# Mutating an antibody Fv against nucleoid-associated protein GbCGDNIH1_0260

The target is nucleoid-associated protein GbCGDNIH1_0260: MKNLAGLMKQASQMQAKMGEMQAKLETVEAEGSAGAGMVTVTLNGKGDLRRLHIDPKLADPAETEMLEDLIVAAHNDAKKKIETMAAEEMQKVTGGLNLPAGMKLPF

The starting Fv, numbered sequentially along each chain: VH: EVQLVESGGGLVQPGGSLRLSCAASGFTDDVDFEVWVRQAPGKGLEWVAFIFQLRGKIYYADTMKGRFTISRDNSKNTLYLQMNSLRAEDTAVYYCTREAVTDFEDLVWGQGTLVTVSS VL: DIQMTQSPSSLSASVGDRVTITCSASSSSRNYYWYQQKPGKSPKPWIYRASNRVSGVPSRFSGSGSGTDFTLTISSLQPEDFATYYCQHRGVSDSTFGQGTKVEIK

This is the structural model for those sequences.
Amino acid sequence: MKNLAGLMKQASQMQAKMGEMQAKLETVEAEGSAGAGMVTVTLNGKGDLRRLHIDPKLADPAETEMLEDLIVAAHNDAKKKIETMAAEEMQKVTGGLNLPAGMKLPF
Amino acid sequence: EVQLVESGGGLVQPGGSLRLSCAASGFTDDVDFEVWVRQAPGKGLEWVAFIFQLRGKIYYADTMKGRFTISRDNSKNTLYLQMNSLRAEDTAVYYCTREAVTDFEDLVWGQGTLVTVSS
Amino acid sequence: DIQMTQSPSSLSASVGDRVTITCSASSSSRNYYWYQQKPGKSPKPWIYRASNRVSGVPSRFSGSGSGTDFTLTISSLQPEDFATYYCQHRGVSDSTFGQGTKVEIK
């Protein structure tokens, strides 16, 4: 049983926790891999590309198409992993929230 | 569940030929990474050839020197190794492996098929 | 081509011992894998990309290293760990295995 001031306090607390979540997503990372590790891609929780590793033998004009395919595959692998990690971080934030009935998170 | 089953091994004379097959079942990806690996009796592992399904790009170990050909039949989901001009040192258990291009933990090994090259 | 030198070729150890197997490559890479093989069986994937355990591999196994030198460590050897272990480098046209290390009961 909460009055308007209590609801506004909960909304403020939720906004602070979402800020913490977004800051944490900048620091969590996941690595995707393709071609048995010939290409690896590291993304952070915001989807920023942080690192790329390429097998030196793929740095050959004859291997350009394979390199391109492996980069795309490694990126998509990293994206899948980072989306899972981001969902887990959101669950930690939203699972701790004490929301009134019917109130939804903006995302 | 996924499986790989090798066949076509046997006894062959030096200079002969064999074709090994690796029948795959339970796989749903079209972008797998497929390999032939062999192991001589009492010896270590030696890769033979691999194919990257997406582009059909094929690589061979230098020691095979054009004697072996990897291929696949997409309609049967079967990997092949054609072995020609066989030598005694080609005697080994031949394994096929398959993995998703992005997931080593999906790596599957077959049980192997024995090739014996002897007069 | 990258050459892989694995050592020792064999070792004898007791249950509970700490075991370290090394693998050295002729050129730098991050793309190292480890396999466990028991007699009469196909190899099992064990460690991928130097330090990541495959699902189901016990936590007593750890991989480490970078550049040209890589290790597989078993912190406390168990009876089921007596096997032959192989390192592998995976590359575009030169995927090579080490010679193997046989771990035996003493």
């Amino acid at each position: 049983m909460k009055n308007l001031a209590g609801l506004m306090k909960q909304a403020s607390q939720m906004q602070a926790k979402m800020g913490e979540m977004q800051a944490k997503l900048e620091t969590v990372e996941a690595e995707g891999s393709a071609g048995a590790g010939m290409v690896t891609v590291t993304l952070n929780g915001k989807g920023d590309l942080r690192r790329l590793h390429i097998d030196p033998k793929l740095a050959d004009p004859a291997e350009t198409e394979m390199l391109e395919d492996l980069i795309v595959a490694a990126h998509n692998d990293a994206k899948k992993k980072i989306e899972t990690m981001a969902a887990e971080e959101m669950q930690k934030v939203t699972g701790g929230l004490n929301l009134p009935a019917g109130m939804k998170l903006p995302f | 569940e996924v499986q790989l089953v090798e066949s076509g091994g046997g006894l062959v004379q030096p200079g002969g030929s064999l074709r090994l097959s690796c029948a795959a079942s339970g796989f749903t990806d079209d972008v797998d990474f497929e390999v032939w690996v062999r192991q001589a009796p009492g010896k270590g592992l030696e890769w033979v050839a691999f194919i990257f399904q997406l582009r059909g790009k094929i690589y061979y170990a230098d020691t095979m020197k054009g004697r072996f050909t990897i291929s696949r039949d997409n309609s049967k989901n079967t990997l092949y190794l054609q072995m020609n001009s066989l030598r005694a040192e080609d005697t080994a258990v031949y394994y096929c492996t398959r993995e998703a291009v992005t997931d080593f933990e999906d790596l599957v090994w077959g049980q192997g098929t024995l090739v014996t090259v002897s007069s | 081509d990258i050459q892989m030198t694995q050592s020792p070729s064999s070792l004898s150890a007791s249950v509970g011992d700490r075991v370290t197997i090394t693998c050295s490559a002729s050129s730098s890479s991050r793309n190292y894998y480890w396999y466990q093989q028991k007699p009469g069986k196909s190899p099992k994937p064990w460690i991928y990309r130097a330090s990541n355990r495959v699902s189901g591999v016990p936590s007593r196994f750890s991989g480490s290293g970078s550049g040209t030198d890589f290790t597989l460590t078993i912190s406390s050897l168990q009876p089921e760990d007596f096997a032959t272990y192989y390192c592998q480098h995976r590359g575009v046209s030169d995927s090579t295995f080490g010679q193997g290390t046989k771990v035996e009961i003493k």

All structures and outcomes here are computed predictions, not laboratory measurements.

## Round 1. Light Asn31 to Gln

Light Asn31, in CDR-L1, hydrogen-bonds to the backbone of target Ala36 and rests against Gly37. After mutation to Gln, the binder is predicted to hold the target more loosely than the starting design. No reliable pose emerges, so contacts cannot explain the loss.

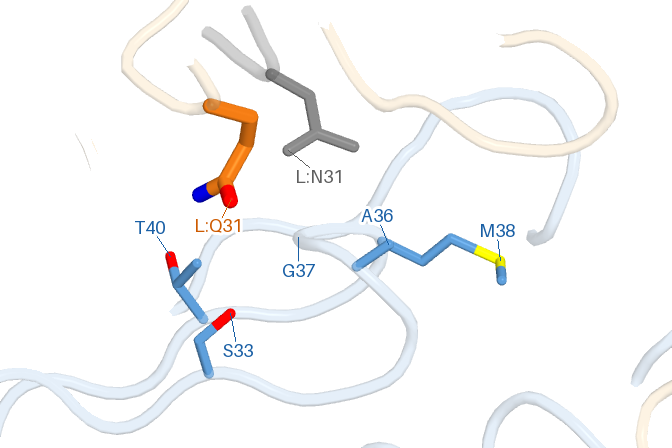
Light Asn31 (gray) to Gln (orange), with target Ser33, Ala36, Gly37, Met38 and Thr40 (blue). The close-ups each come from a single predicted structure, whose polar contacts are dashed; some don't hold up in repeat predictions, and the text doesn't count them.

## Round 2. Heavy Val101 to Tyr, light Asn31 to Thr

Heavy Val101, in CDR-H3, makes a backbone hydrogen bond with target Gly35, next to the residues light Asn31 touches. With Tyr and Thr substituted, predicted affinity is lowered. The pose is uncertain, neither mutation can be singled out, and the starting sequence remains the working design.

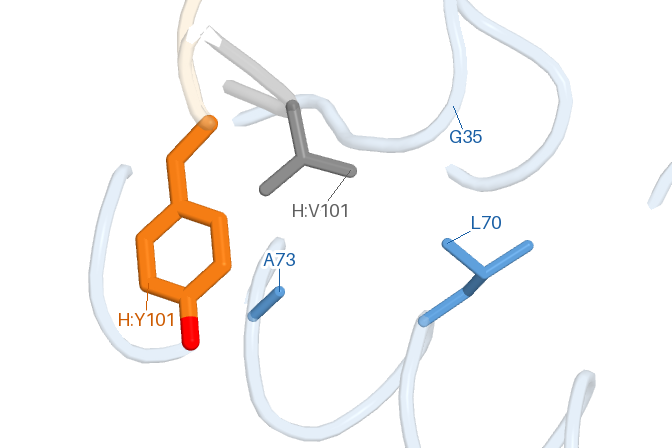
Heavy Val101 to Tyr, with target Gly35, Leu70 and Ala73.

## Round 3. Heavy Phe52 to Tyr

Heavy Phe52, in CDR-H2, lies against Met66 and Leu70 of a target helix. Predicted affinity with Tyr stands above that of the working design, and the mutation is kept. The ring retains Met66, trades Leu70 for Asp69 and hydrogen-bonds to that aspartate. The hydroxyl probably suits a surface where nonpolar and acidic residues meet.

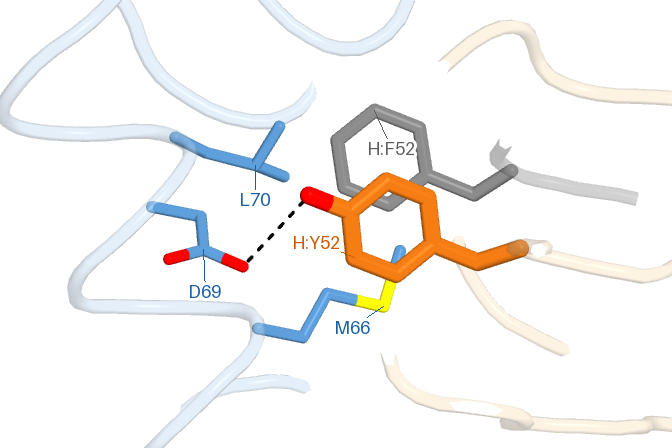
Heavy Phe52 to Tyr, with target Met66, Asp69 and Leu70.

## Round 4. Heavy Arg55 to Tyr

Heavy Arg55 touches target Glu65 and forms a salt bridge with Asp69. In silico, Tyr here should lower affinity, so Arg stays. Tyr55 contacts target Met66 and hydrogen-bonds to Asp69, while heavy Tyr52 loses its hold on that aspartate. A neutral ring seems a poor exchange for positive charge beside this acidic helix.

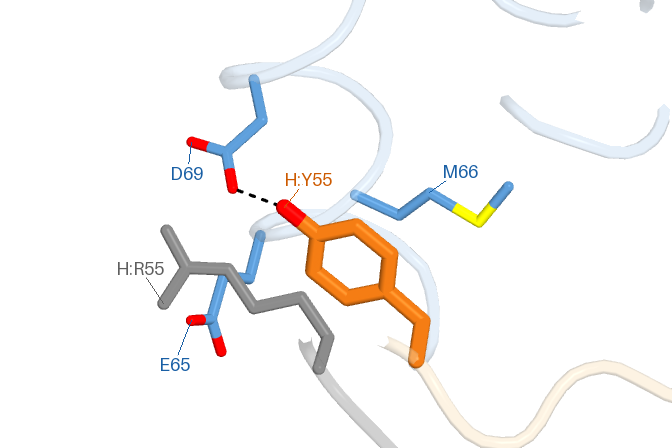
Heavy Arg55 to Tyr, with target Glu65, Met66 and Asp69.

## Round 5. Heavy Phe33 to Leu, light Arg90 to Ser

Heavy Phe33, in CDR-H1, contacts target Gly35 and Met66, and light Arg90, in CDR-L3, contacts target Ala36. With Leu and Ser in place, the binder is predicted to underperform the working design by a wide margin. Both side chains shrink, which may loosen packing, but the pose is too uncertain to tell.

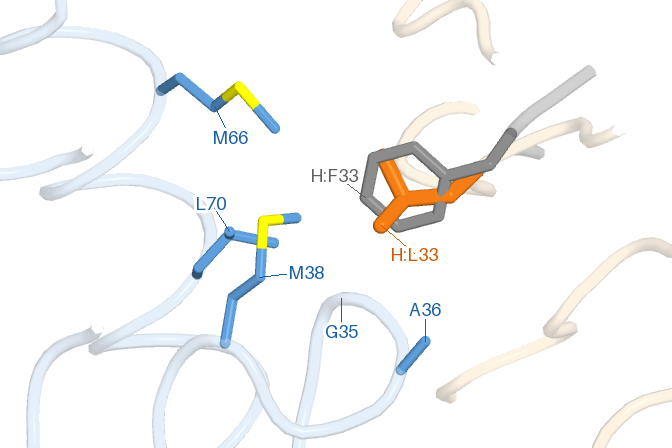
Heavy Phe33 to Leu, with target Gly35, Ala36, Met38, Met66 and Leu70.

## Round 6. Heavy Phe104 to Asp, light Asn31 to Gln

Heavy Phe104, in CDR-H3, has no consistent target contact, while light Asn31 hydrogen-bonds to the backbone of target Ala36 and Gly37. After mutation to Asp and Gln, the binder is expected to grip more tightly, and both are carried forward.

Asp104 hydrogen-bonds to the backbone of target Ala36. The longer Gln31 lies along target Ala36, Gly37 and Met38 and reaches Asp55 with a hydrogen bond. Because Gln31 alone fared worse in round 1, any benefit from it appears to depend on heavy Asp104, heavy Tyr52 or both.

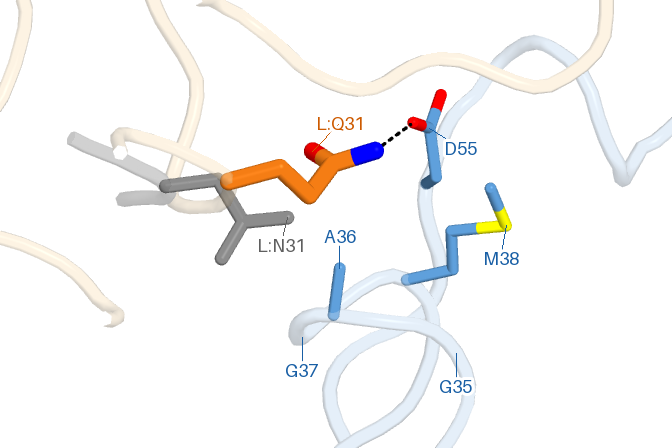
Light Asn31 to Gln, with target Gly35, Ala36, Gly37, Met38 and Asp55.

## Round 7. Light Arg30 to Phe

Consider Phe in place of light Arg30, which hydrogen-bonds to Thr40 and leans on His53 in the target's strands. Predicted affinity is sharply lowered, and Arg is retained. Phe30 finds no lasting contact, and heavy Asp104 loses its bond to target Ala36. This polar patch probably needs a long hydrogen-bond donor.

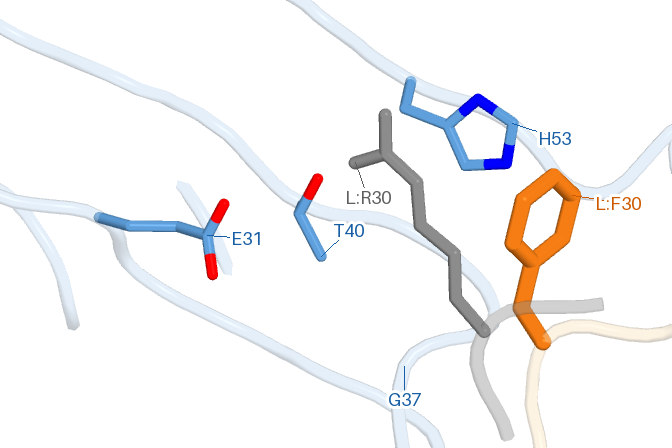
Light Arg30 to Phe, with target Glu31, Gly37, Thr40 and His53.

## Round 8. Heavy Arg55 to His, light Arg30 to Ser

Heavy Arg55 now forms salt bridges with target Glu65 and Asp69, while light Arg30 engages target Thr40 and His53. Computed affinity with His and Ser stands far below that of the working design. No dependable pose is found. Lost reach and charge would fit rounds 4 and 7, though each mutation's share is unknown.

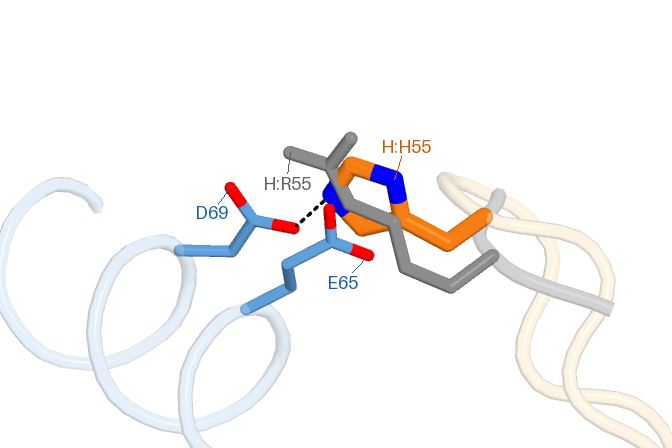
Heavy Arg55 to His, with target Glu65 and Asp69.

## Round 9. Heavy Phe33 to Tyr, heavy Leu54 to Val

Heavy Phe33 rests on target Gly35, and heavy Leu54 only grazes target Asp69. In silico, Tyr and Val should lower affinity greatly, and neither is kept. Both make the same contacts as before. In CDR-H3, Asp104 loses its bond to target Ala36 while Asp103 gains bonds to target Ser33, but these shifts do not clearly explain so large a drop.

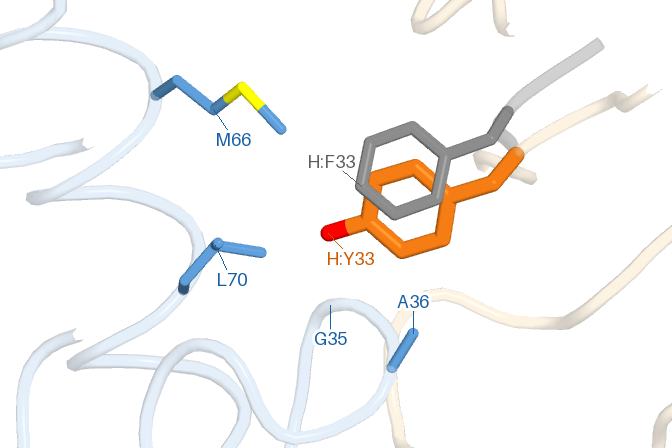
Heavy Phe33 to Tyr, with target Gly35, Ala36, Met66 and Leu70.

## Round 10. Heavy Lys57 to Pro, light Tyr33 to Leu

Heavy Lys57 pairs with target Glu63, hydrogen-bonds to the backbone of Ala62 and touches Met66. Light Tyr33 sits against target Ala36. With Pro and Leu in place, the binder is predicted to fall far short of the working design. The pose is unresolved. Pro cannot form the salt bridge and may distort CDR-H2, but Leu could also contribute.

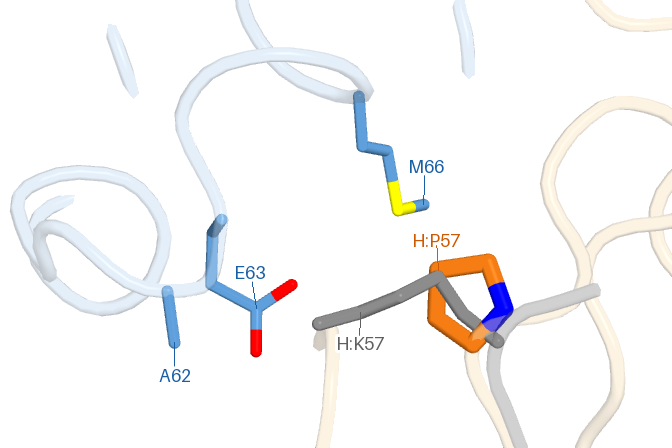
Heavy Lys57 to Pro, with target Ala62, Glu63 and Met66.

## Round 11. Heavy Arg55 to Tyr, heavy Lys57 to Trp

Heavy Arg55 and Lys57 together pair with target Glu63, Glu65 and Asp69. After mutation to Tyr and Trp, the binder is predicted to hold on much more loosely than the working design. It cannot be placed with confidence, but removing both positive charges from this acidic face is a plausible cause.

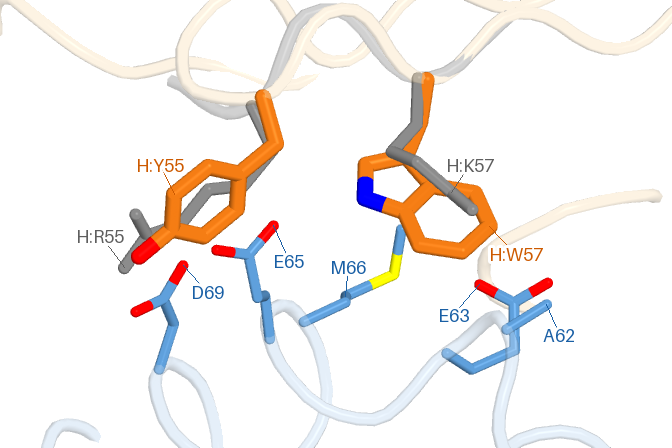
Heavy Arg55 to Tyr and Lys57 to Trp, laid onto the earlier design's pose, with target Ala62, Glu63, Glu65, Met66 and Asp69.

## Round 12. Heavy Tyr52 to Trp

Consider Trp in place of heavy Tyr52, which touches target Met66 and hydrogen-bonds to Asp69. Modelled affinity is lowered, so Tyr stays. Trp52 covers target Met66, Asp69 and Leu70 but lacks the hydrogen bond, and heavy Asp103 comes near the like-charged target Asp77. As with Phe, aromatic packing apparently does not make up for the hydroxyl.

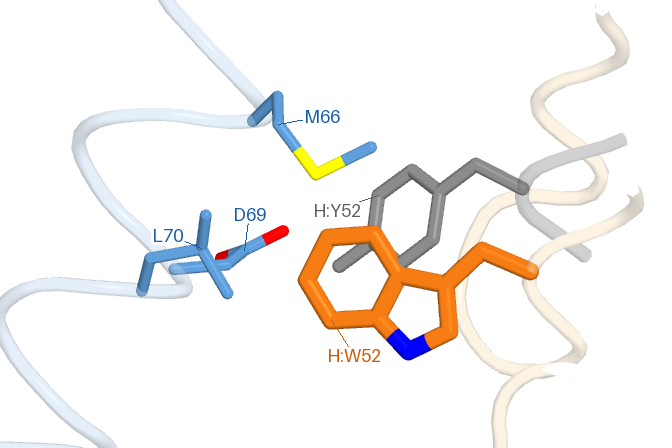
Heavy Tyr52 to Trp, with target Met66, Asp69 and Leu70.

## Round 13. Light Val54 to Met, light Val92 to Pro

Light Val54, in CDR-L2, makes no regular target contact, whereas light Val92, in CDR-L3, meets target Met38, Leu58 and Met66. Predicted affinity with Met and Pro stands above that of the working design, and both are adopted.

Met54 likewise has no steady contact. Pro92 keeps the nonpolar cluster and adds target Lys57, while light Arg90 gains target Met38. Pro may steady the loop against this patch, although it is not tested alone.

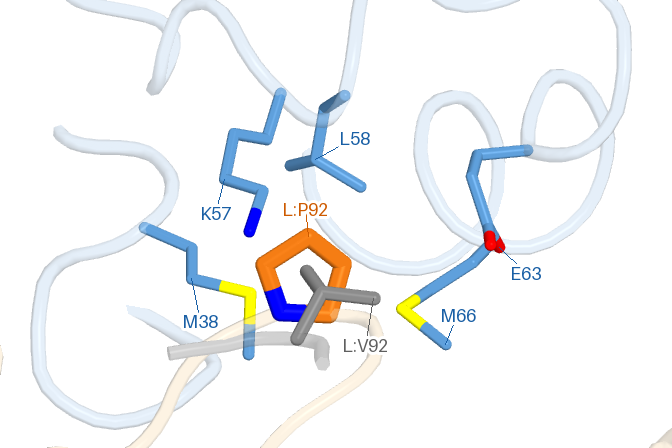
Light Val92 to Pro, with target Met38, Lys57, Leu58, Glu63 and Met66.

## Round 14. Heavy Glu99 to Leu, light Gly91 to Ser

Heavy Glu99, in CDR-H3, has no stable target contact, and light Gly91 just brushes target Met38. In silico, Leu and Ser should lower affinity, and the pair is dropped. Leu99 reaches target Ala36, and Ser91 skims target Met38, Asp55 and Lys57. Heavy Phe33 loses target Met66 and light Arg90 loses target Met38, so disturbed packing on the methionines may be responsible.

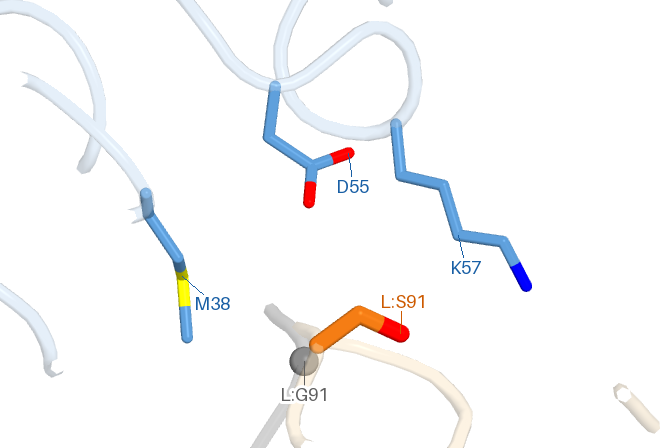
Light Gly91 to Ser, with target Met38, Asp55 and Lys57.

## Round 15. Light Arg49 to Leu

Light Arg49, in CDR-L2, stretches across target Ser33, Ala36 and Gly37. With Leu in place, the binder is predicted to underperform the working design severely, so Arg remains. Leu49 touches only Ala36. It is probably too short to cover the loop, and it offers no charge to nearby target Glu31, which Arg49 pairs with in some models.

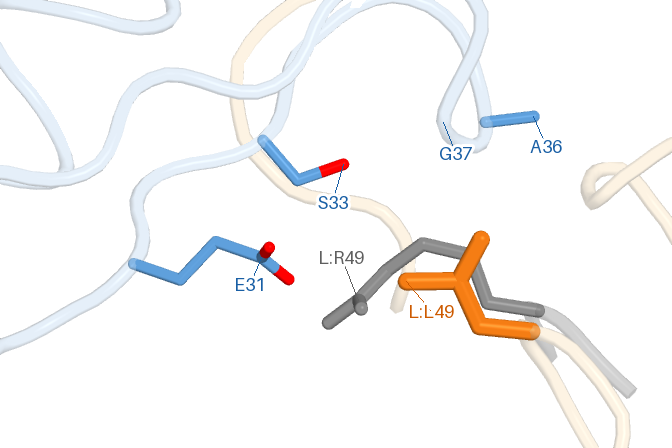
Light Arg49 to Leu, with target Glu31, Ser33, Ala36 and Gly37.

## Round 16. Heavy Gly56 to Asn, light Ser93 to Gly

Heavy Gly56, in CDR-H2, lacks a persistent target contact, and light Ser93 lightly touches target Glu63. After mutation to Asn and Gly, the binder is expected to hold on more loosely, and neither is kept. Asn56 finds no partner, and Gly93 only grazes target Lys57. Light Arg49 loses target Ser33 and light Arg90 loses target Met38, suggesting an indirect effect through loop shape.

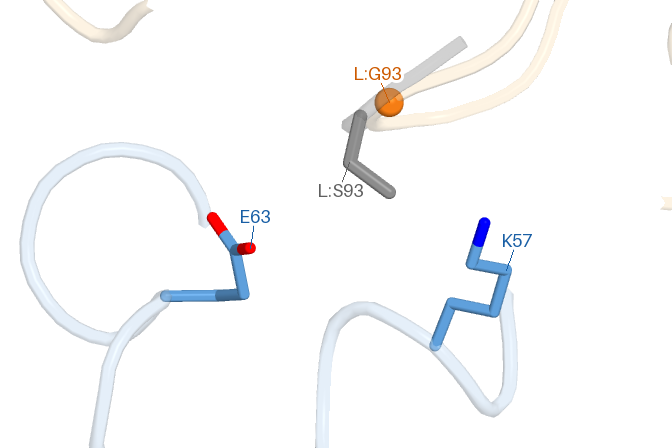
Light Ser93 to Gly, with target Lys57 and Glu63.

## What the predictions favor

The best design is that of round 13, carrying heavy Tyr52 and Asp104 with light Gln31, Met54 and Pro92. Its predicted binding is far better than that of the start, and its interface is modelled with moderate confidence.

Its sequence: VH: EVQLVESGGGLVQPGGSLRLSCAASGFTDDVDFEVWVRQAPGKGLEWVAFIYQLRGKIYYADTMKGRFTISRDNSKNTLYLQMNSLRAEDTAVYYCTREAVTDDEDLVWGQGTLVTVSS VL: DIQMTQSPSSLSASVGDRVTITCSASSSSRQYYWYQQKPGKSPKPWIYRASNRMSGVPSRFSGSGSGTDFTLTISSLQPEDFATYYCQHRGPSDSTFGQGTKVEIK

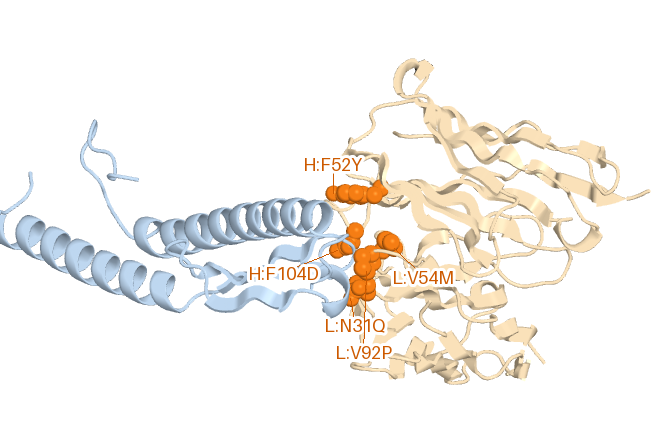
The final complex, with the target pale blue, the binder pale orange and side chains that differ from the start as orange spheres.

Against the target's acidic stretch from Glu63 to Asp69, the predictions favor positive side chains at heavy 55 and 57, with tyrosines at heavy 52 and 59 that both pack on target Met66 and hydrogen-bond to carboxylates. The nonpolar patch of target Met38, Leu58 and Met66 is well served by Pro at light 92, with Phe at heavy 33 also meeting the methionines.

The target's loop from Gly35 to Gly37 takes a backbone bond from heavy Val101 and packing from light Gln31, Tyr33, Arg49 and Arg90. Gln31 is favored only in the company of heavy Tyr52 and Asp104, and Asp104 itself has no steady contact in the final model. Target His53 is best met by a long polar side chain such as light Arg30.

The predictions argue against removing the positive charges of CDR-H2, placing a ring without a hydroxyl at heavy 52, or exchanging light Arg30 or Arg49 for hydrophobic residues.